# Fitting a minibinder to an IS200-like transposase domain

A lone cysteine, flanked by tryptophan and leucine, sits among the strands that form the binding site on this target, a transposase IS200-like domain-containing protein from Pseudomonadota.

Target sequence: MTRLARLVVPSLAHHVTQRGNRRERVFFGDDDYEAYIGLLKAYAPKSGTRLIAWCLMPNHVHLLAVPETPDGLRALLGETHRRYTARINARNRWTGHLWGASTLR

Starting minibinder: SELIARSYLNFMKVLVKLHKEAIKALKKNKDIDPEAILEIMKEELKIAKEAIEQVKKMKNVDPKILKEMEKLLKEMEKLIKEFKKVYAEKLNQ

The binder lays its first two helices against these strands. All structures and binding effects here are computed predictions, not experimental findings. Each trial makes replacements in the template, the best binder so far. Residues belong to the binder unless assigned to the target.

## Trial 1

Could phenylalanine in place of Tyr8, asparagine in place of Phe11, aspartate in place of Glu44 and phenylalanine in place of Gln54 cost the binder some grip?

Yes, the predicted grip loosens greatly, and no reliable pose emerges. In the template, Phe11 lies against target Ala53, Trp54, Cys55, His62 and Leu64, a largely nonpolar patch that probably suits asparagine poorly. Phenylalanine also lacks Tyr8's hydroxyl for bonding to the backbone of target Leu56.

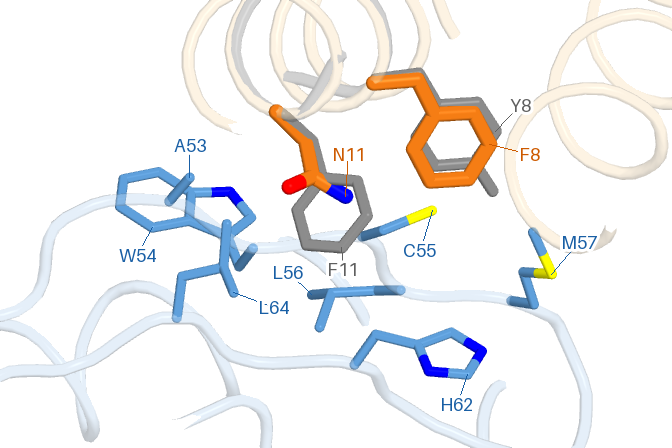
Asparagine in place of Phe11 and phenylalanine in place of Tyr8, laid onto the template's pose near target Trp54 and Leu56, with old side chains gray, new ones orange and target residues blue. Dashes in these pictures mark polar contacts in a single prediction; the discussion ignores those that don't recur across predictions.

## Trial 2

Can serine in place of Ile4 and isoleucine in place of Val14 be regarded as beneficial?

No, they are predicted to be highly detrimental, leaving the pose uncertain. Serine may forfeit Ile4's packing against target Tyr33, while isoleucine may crowd Val14's seat on target Ile52, Ala53 and Leu64.

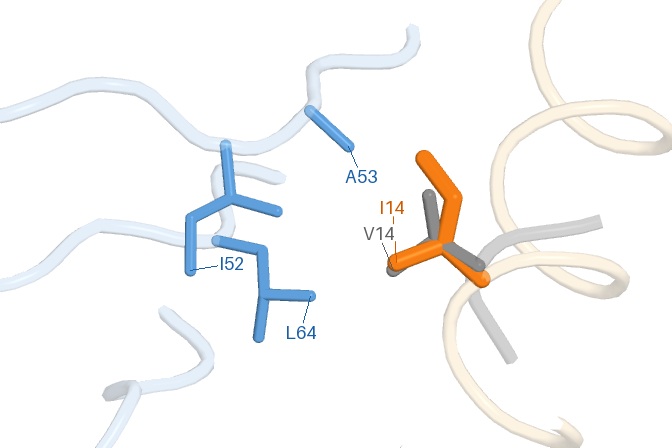
Isoleucine in place of Val14, beside target Ile52, Ala53 and Leu64.

## Trial 3

Is a variant with leucine in place of Ile4 and alanine in place of Leu15 worth synthesizing for tighter binding?

Yes, it is predicted to bind better and becomes the template. Leu4 still meets target Tyr33, while Ala15 only grazes target Leu64, where leucine packed. Asn10 gains a hydrogen bond to the backbone of target Ile52 and Ile47 reaches target Cys55, although Glu50 eases off target Met57. The helices may be settling differently.

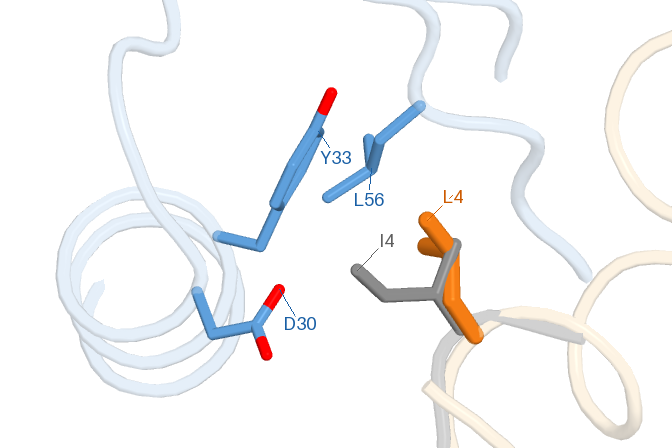
Leucine in place of Ile4, near target Asp30, Tyr33 and Leu56.

## Trial 4

Could asparagine in place of Ser7 and arginine in place of Tyr8 weaken the grip?

Yes, the modelled grip loosens. Asn7 adds a hydrogen bond to its contact with target Trp54, and Arg8 preserves the bond to target Leu56. However, position 8 leaves target Met57 and Asn10 loses its backbone bond, which may outweigh the gain.

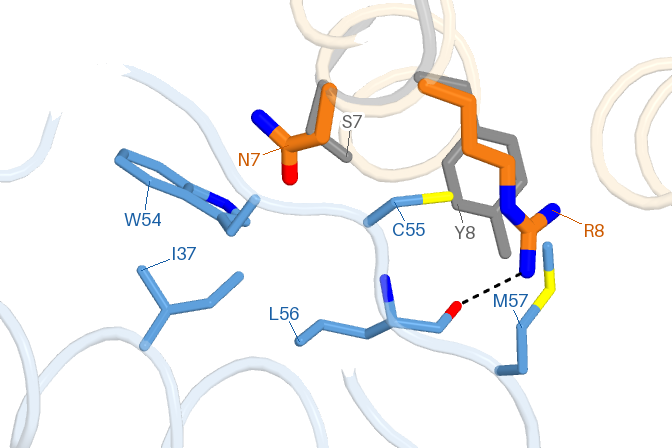
Arginine in place of Tyr8 and asparagine in place of Ser7, near target Trp54, Leu56 and Met57.

## Trial 5

Does engagement benefit from tyrosine in place of both Ser7 and Val14, isoleucine in place of Ala15 and histidine in place of Glu50?

No, predicted engagement suffers badly. Tyr7, Ile15 and His50 add packing on target Ile37, Leu64 and Met57, respectively. Yet Tyr14 loses target Leu64, Ile47 loses target Cys55, and Asn10's bond disappears, suggesting that added bulk unseats the helices.

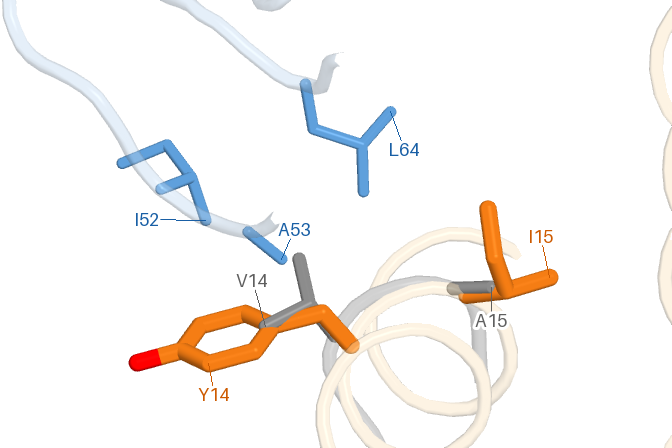
Tyrosine in place of Val14 and isoleucine in place of Ala15, beside target Ile52, Ala53 and Leu64.

## Trial 6

Is a binder with glutamate in place of both Tyr8 and Leu18 worth making?

No, it is expected to bind far worse and has no dependable pose. Tyr8 ordinarily covers target Cys55 and Met57, and Leu18 meets target Ala13. Carboxylates are probably costly to bury against these nonpolar groups.

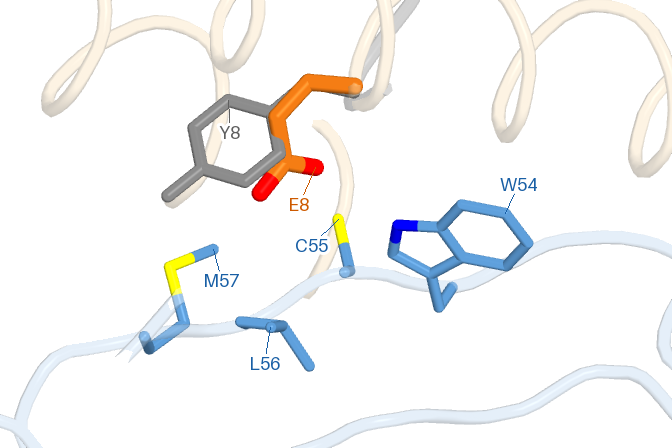
Glutamate in place of Tyr8, laid onto the template's pose near target Cys55, Leu56 and Met57.

## Trial 7

Could serine in place of Ala22, alanine in place of Pro34, threonine in place of Ile40 and valine in place of Ile47 cost some grip?

No, the predicted grip tightens, and this becomes the template. The smaller Val47 retains target Cys55 and His62, while Glu50 gains a possibly helpful hydrogen bond to target His60. Thr40 largely gives up packing against target Arg105, and positions 22 and 34 make no lasting contact. No single replacement can take the credit.

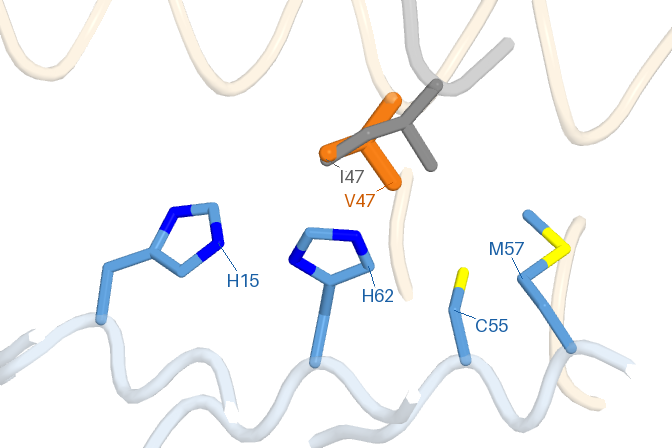
Valine in place of Ile47, beside target Cys55 and His62.

## Trial 8

Can serine in place of Leu4, Phe11 and Glu43, with tryptophan in place of Lys30, be considered beneficial?

No, the computed effect is severely detrimental, with no convincing pose. Serine is probably too small to reproduce Leu4's packing on target Tyr33, Phe11's on the strands or Glu43's on target Arg105. Lys30 has no regular partner to lose.

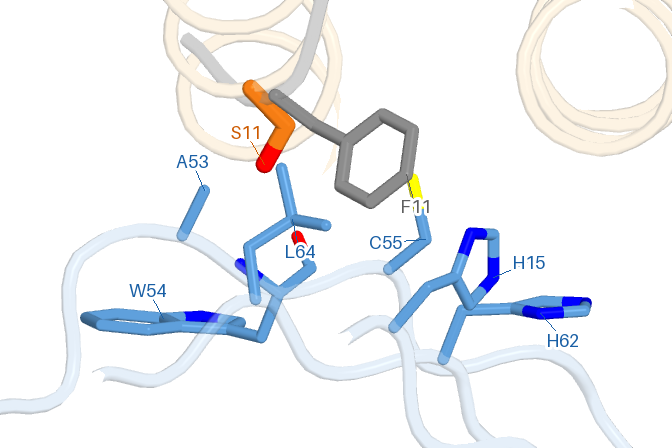
Serine in place of Phe11, laid onto the template's pose near target Cys55, His62 and Leu64.

## Trial 9

Would glutamate in place of Ser1 and phenylalanine in place of Glu21 justify synthesis?

No, predicted binding is far worse. Position 1 only brushes target Asp30 before and after, and position 21 stays out of steady contact. Charge repulsion is conceivable, but the contacts do not explain this result.

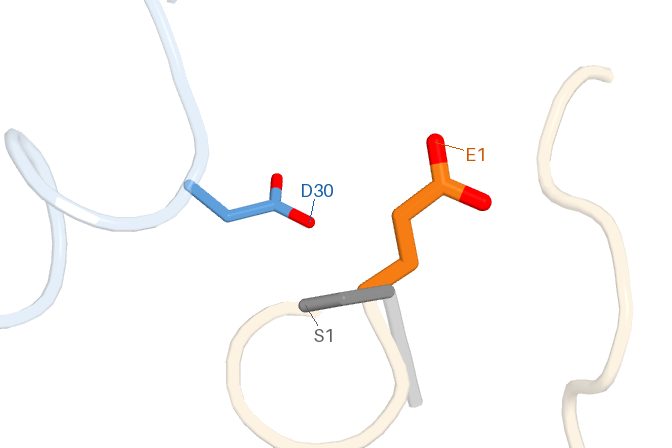
Glutamate in place of Ser1, near target Asp30.

## Trial 10

Could lysine in place of Ser1, phenylalanine in place of Leu4, methionine in place of Phe11 and isoleucine in place of Val47 loosen the binder's hold?

Yes, the modelled hold weakens sharply, and the pose is unresolved. Flexible methionine may cover the strands less well than a flat ring, and Phe4 may crowd target Tyr33.

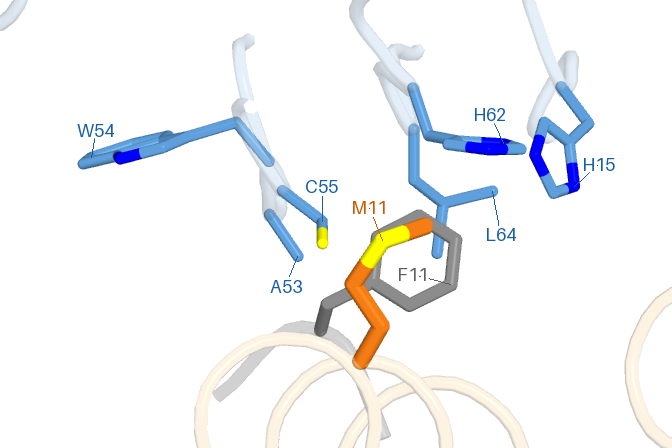
Methionine in place of Phe11, near target Trp54, Cys55 and His62.

## Trial 11

Are arginine in place of Lys30 and aspartate in place of Val47 good for engagement?

No, they are predicted to be very harmful. Position 30 still lacks a partner. Asp47 hydrogen-bonds to target His62 but loses valine's packing on target Cys55, and the bond probably cannot repay the cost of burying a charge.

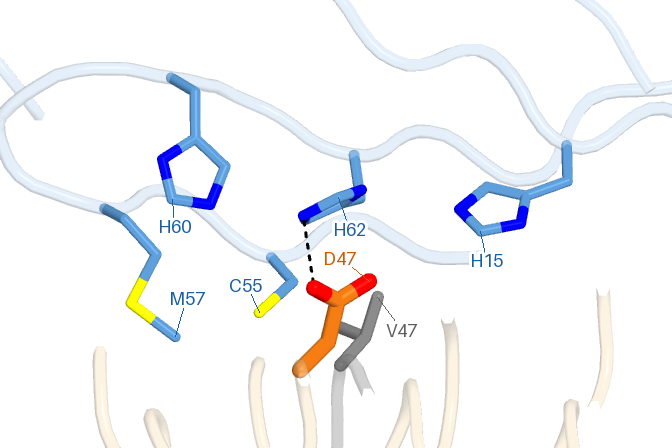
Aspartate in place of Val47, beside target Cys55 and His62.

## Trial 12

Is a variant with glutamate in place of Lys30 and isoleucine in place of Lys90 worth synthesizing?

Probably not; predicted binding looks about the same, so the template stays. Neither loop position 30 nor position 90 in the third helix has steady target contact, before or after.

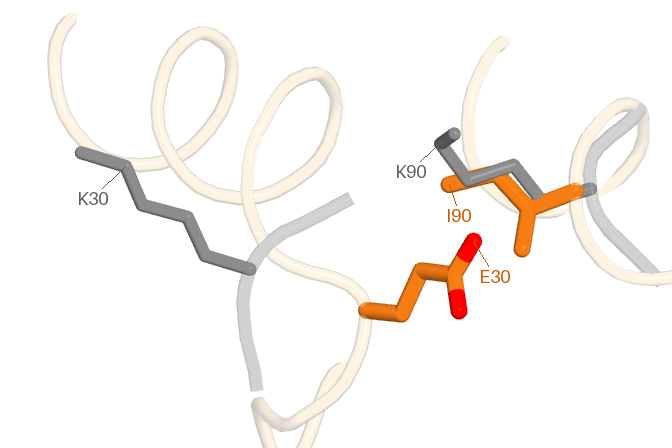
Glutamate in place of Lys30 and isoleucine in place of Lys90, with the template laid onto the new pose and no target residue nearby.

## Trial 13

Could methionine in place of Phe11, lysine in place of both Glu21 and Thr40, and aspartate in place of Glu44 cost some grip?

Yes, the computed grip loosens greatly. Met11 reaches target Leu63 but abandons target Cys55 and Leu64, while Val14 and Val47 also lose packing. These losses seem to outweigh Asp44's new salt bridge to target Arg105. The lysines make little or no contact.

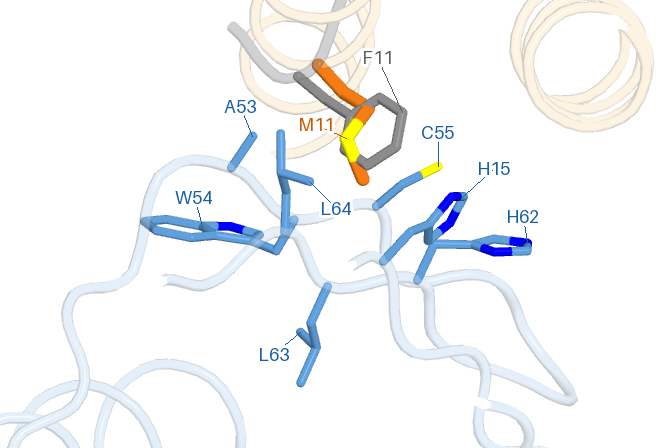
Methionine in place of Phe11, near target Cys55, Leu63 and Leu64.

## Trial 14

Can arginine in place of Tyr8 and leucine in place of Gln54 be regarded as beneficial?

No, they are predicted to be inconsequential and are not kept. Arg8 again bonds to target Leu56 while losing target Met57. Leu54 keeps glutamine's contact with that methionine and adds target Pro58, perhaps compensating.

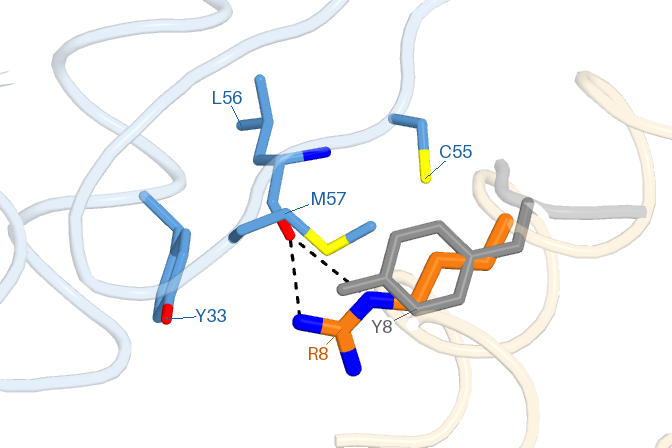
Arginine in place of Tyr8, near target Cys55, Leu56 and Met57.

## Trial 15

Is it worth making a binder with methionine in place of both Tyr8 and Glu50, leucine in place of Asn10 and tyrosine in place of Val14?

No, it is expected to bind far worse. Positions 8, 10 and 50 lose their hydrogen bonds to target Leu56, Ile52 and His60, respectively, and Tyr14 retains only target Ile52. Met50's new packing on target Met57 and His60 apparently cannot compensate.

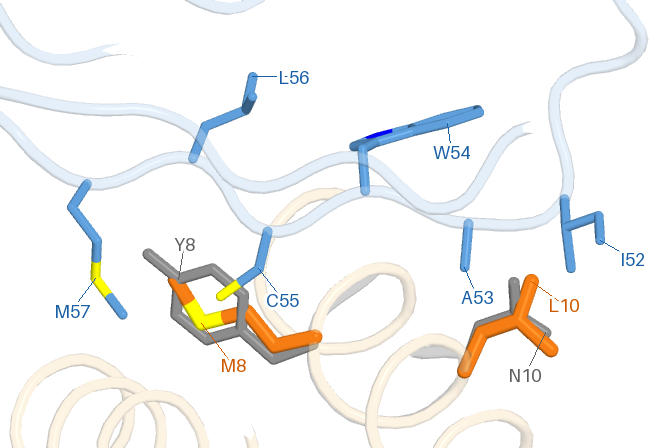
Methionine in place of Tyr8 and leucine in place of Asn10, near target Ile52, Cys55 and Leu56.

## Trial 16

Could lysine in place of Ser1, valine in place of Tyr8, methionine in place of Glu21 and aspartate in place of Thr40 weaken the grip?

Yes, the predicted grip is far weaker, despite salt bridges from Lys1 to target Asp30 and from Asp40 to target Arg6 and Arg105. The short Val8 loses the backbone bond and scarcely reaches target Cys55. Ser7, Phe11 and Glu44 also shed contacts, suggesting that peripheral charges cannot rescue a poor central fit.

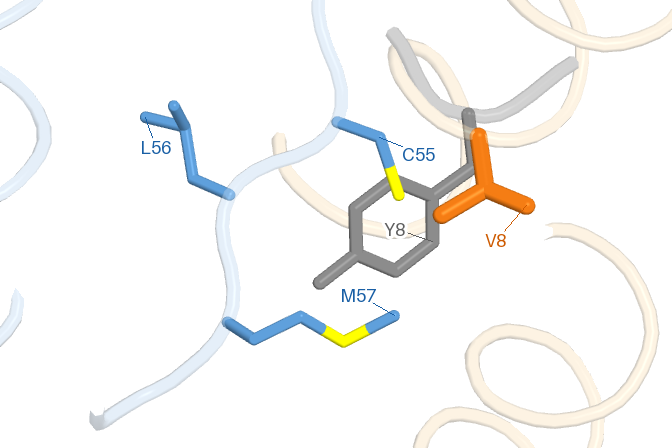
Valine in place of Tyr8, near target Cys55, Leu56 and Met57.

## Trial 17

Does engagement benefit from glutamine in place of Asn10, glycine in place of Lys30, isoleucine in place of Val47 and leucine in place of Gln54?

No, the modelled effect is detrimental. Positions 47 and 54 keep their partners, but the longer Gln10 misses the backbone bond to target Ile52. Glu50's lost bond to target His60 and Tyr8's lost packing on target Met57 may contribute.

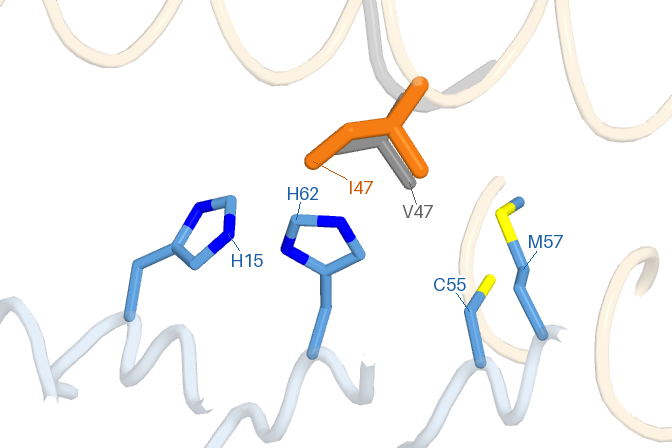
Isoleucine in place of Val47, beside target Cys55 and His62.

## Trial 18

Would glutamate in place of Lys30 and leucine in place of Glu44 merit synthesis?

Probably not; computed binding is essentially unchanged, and the template stays. Leu44 gives up the hydrogen bond to target His15 but still rests against it and adds target Leu64, apparently an even trade. Position 30 remains uninvolved.

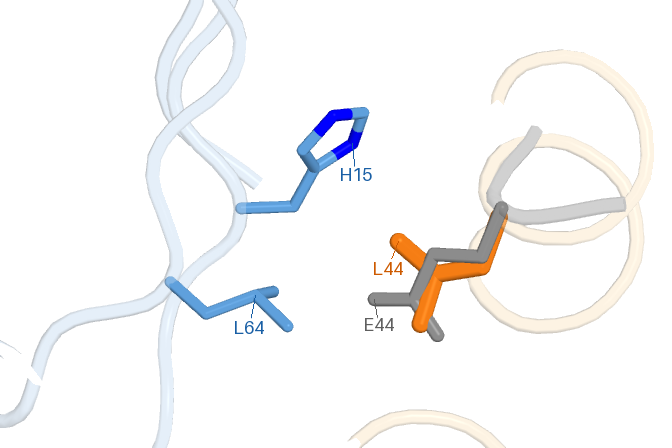
Leucine in place of Glu44, beside target His15 and Leu64.

## Trial 19

Could leucine in place of Phe11, alanine in place of Asp31, tyrosine in place of Glu50 and arginine in place of Ala51 cost some grip?

Yes, the predicted grip loosens drastically, leaving no trustworthy pose. Leucine may underfill Phe11's patch, while the bulky Tyr50 and Arg51 may crowd target His60 and Met57.

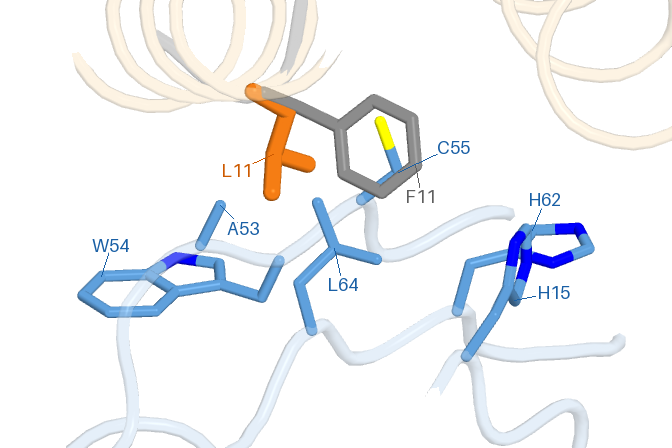
Leucine in place of Phe11, laid onto the template's pose near target Trp54, Cys55 and His62.

## What this target wants

The best design comes from trial 7 and is predicted to bind far better than the start. It carries Leu4 and Ala15 from trial 3, plus Ser22, Ala34, Thr40 and Val47.

Final sequence: SELLARSYLNFMKVAVKLHKESIKALKKNKDIDAEAILETMKEELKVAKEAIEQVKKMKNVDPKILKEMEKLLKEMEKLIKEFKKVYAEKLNQ

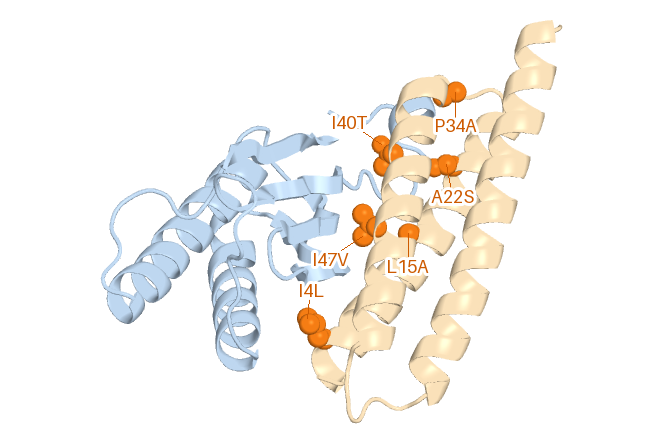
The final complex, with the target pale blue, the binder pale orange and side chains that differ from the start as orange spheres.

The predictions favor phenylalanine at position 11, spanning the patch around target Cys55, with compact valines at 14 and 47 and leucine at 4 against target Tyr33. Every variant lacking Phe11 fares far worse, although each carries other replacements too.

Around this core, they favor side chains that hydrogen-bond to the target's backbone: asparagine at 10 and tyrosine at 8, where arginine is tolerated in one combination. Glu50 adds a bond to target His60, while position 44 appears to accept glutamate or leucine.

They argue against acidic residues at 8 or 47, extra bulk at 14, serine at 4, and trading central packing for salt bridges at the rim.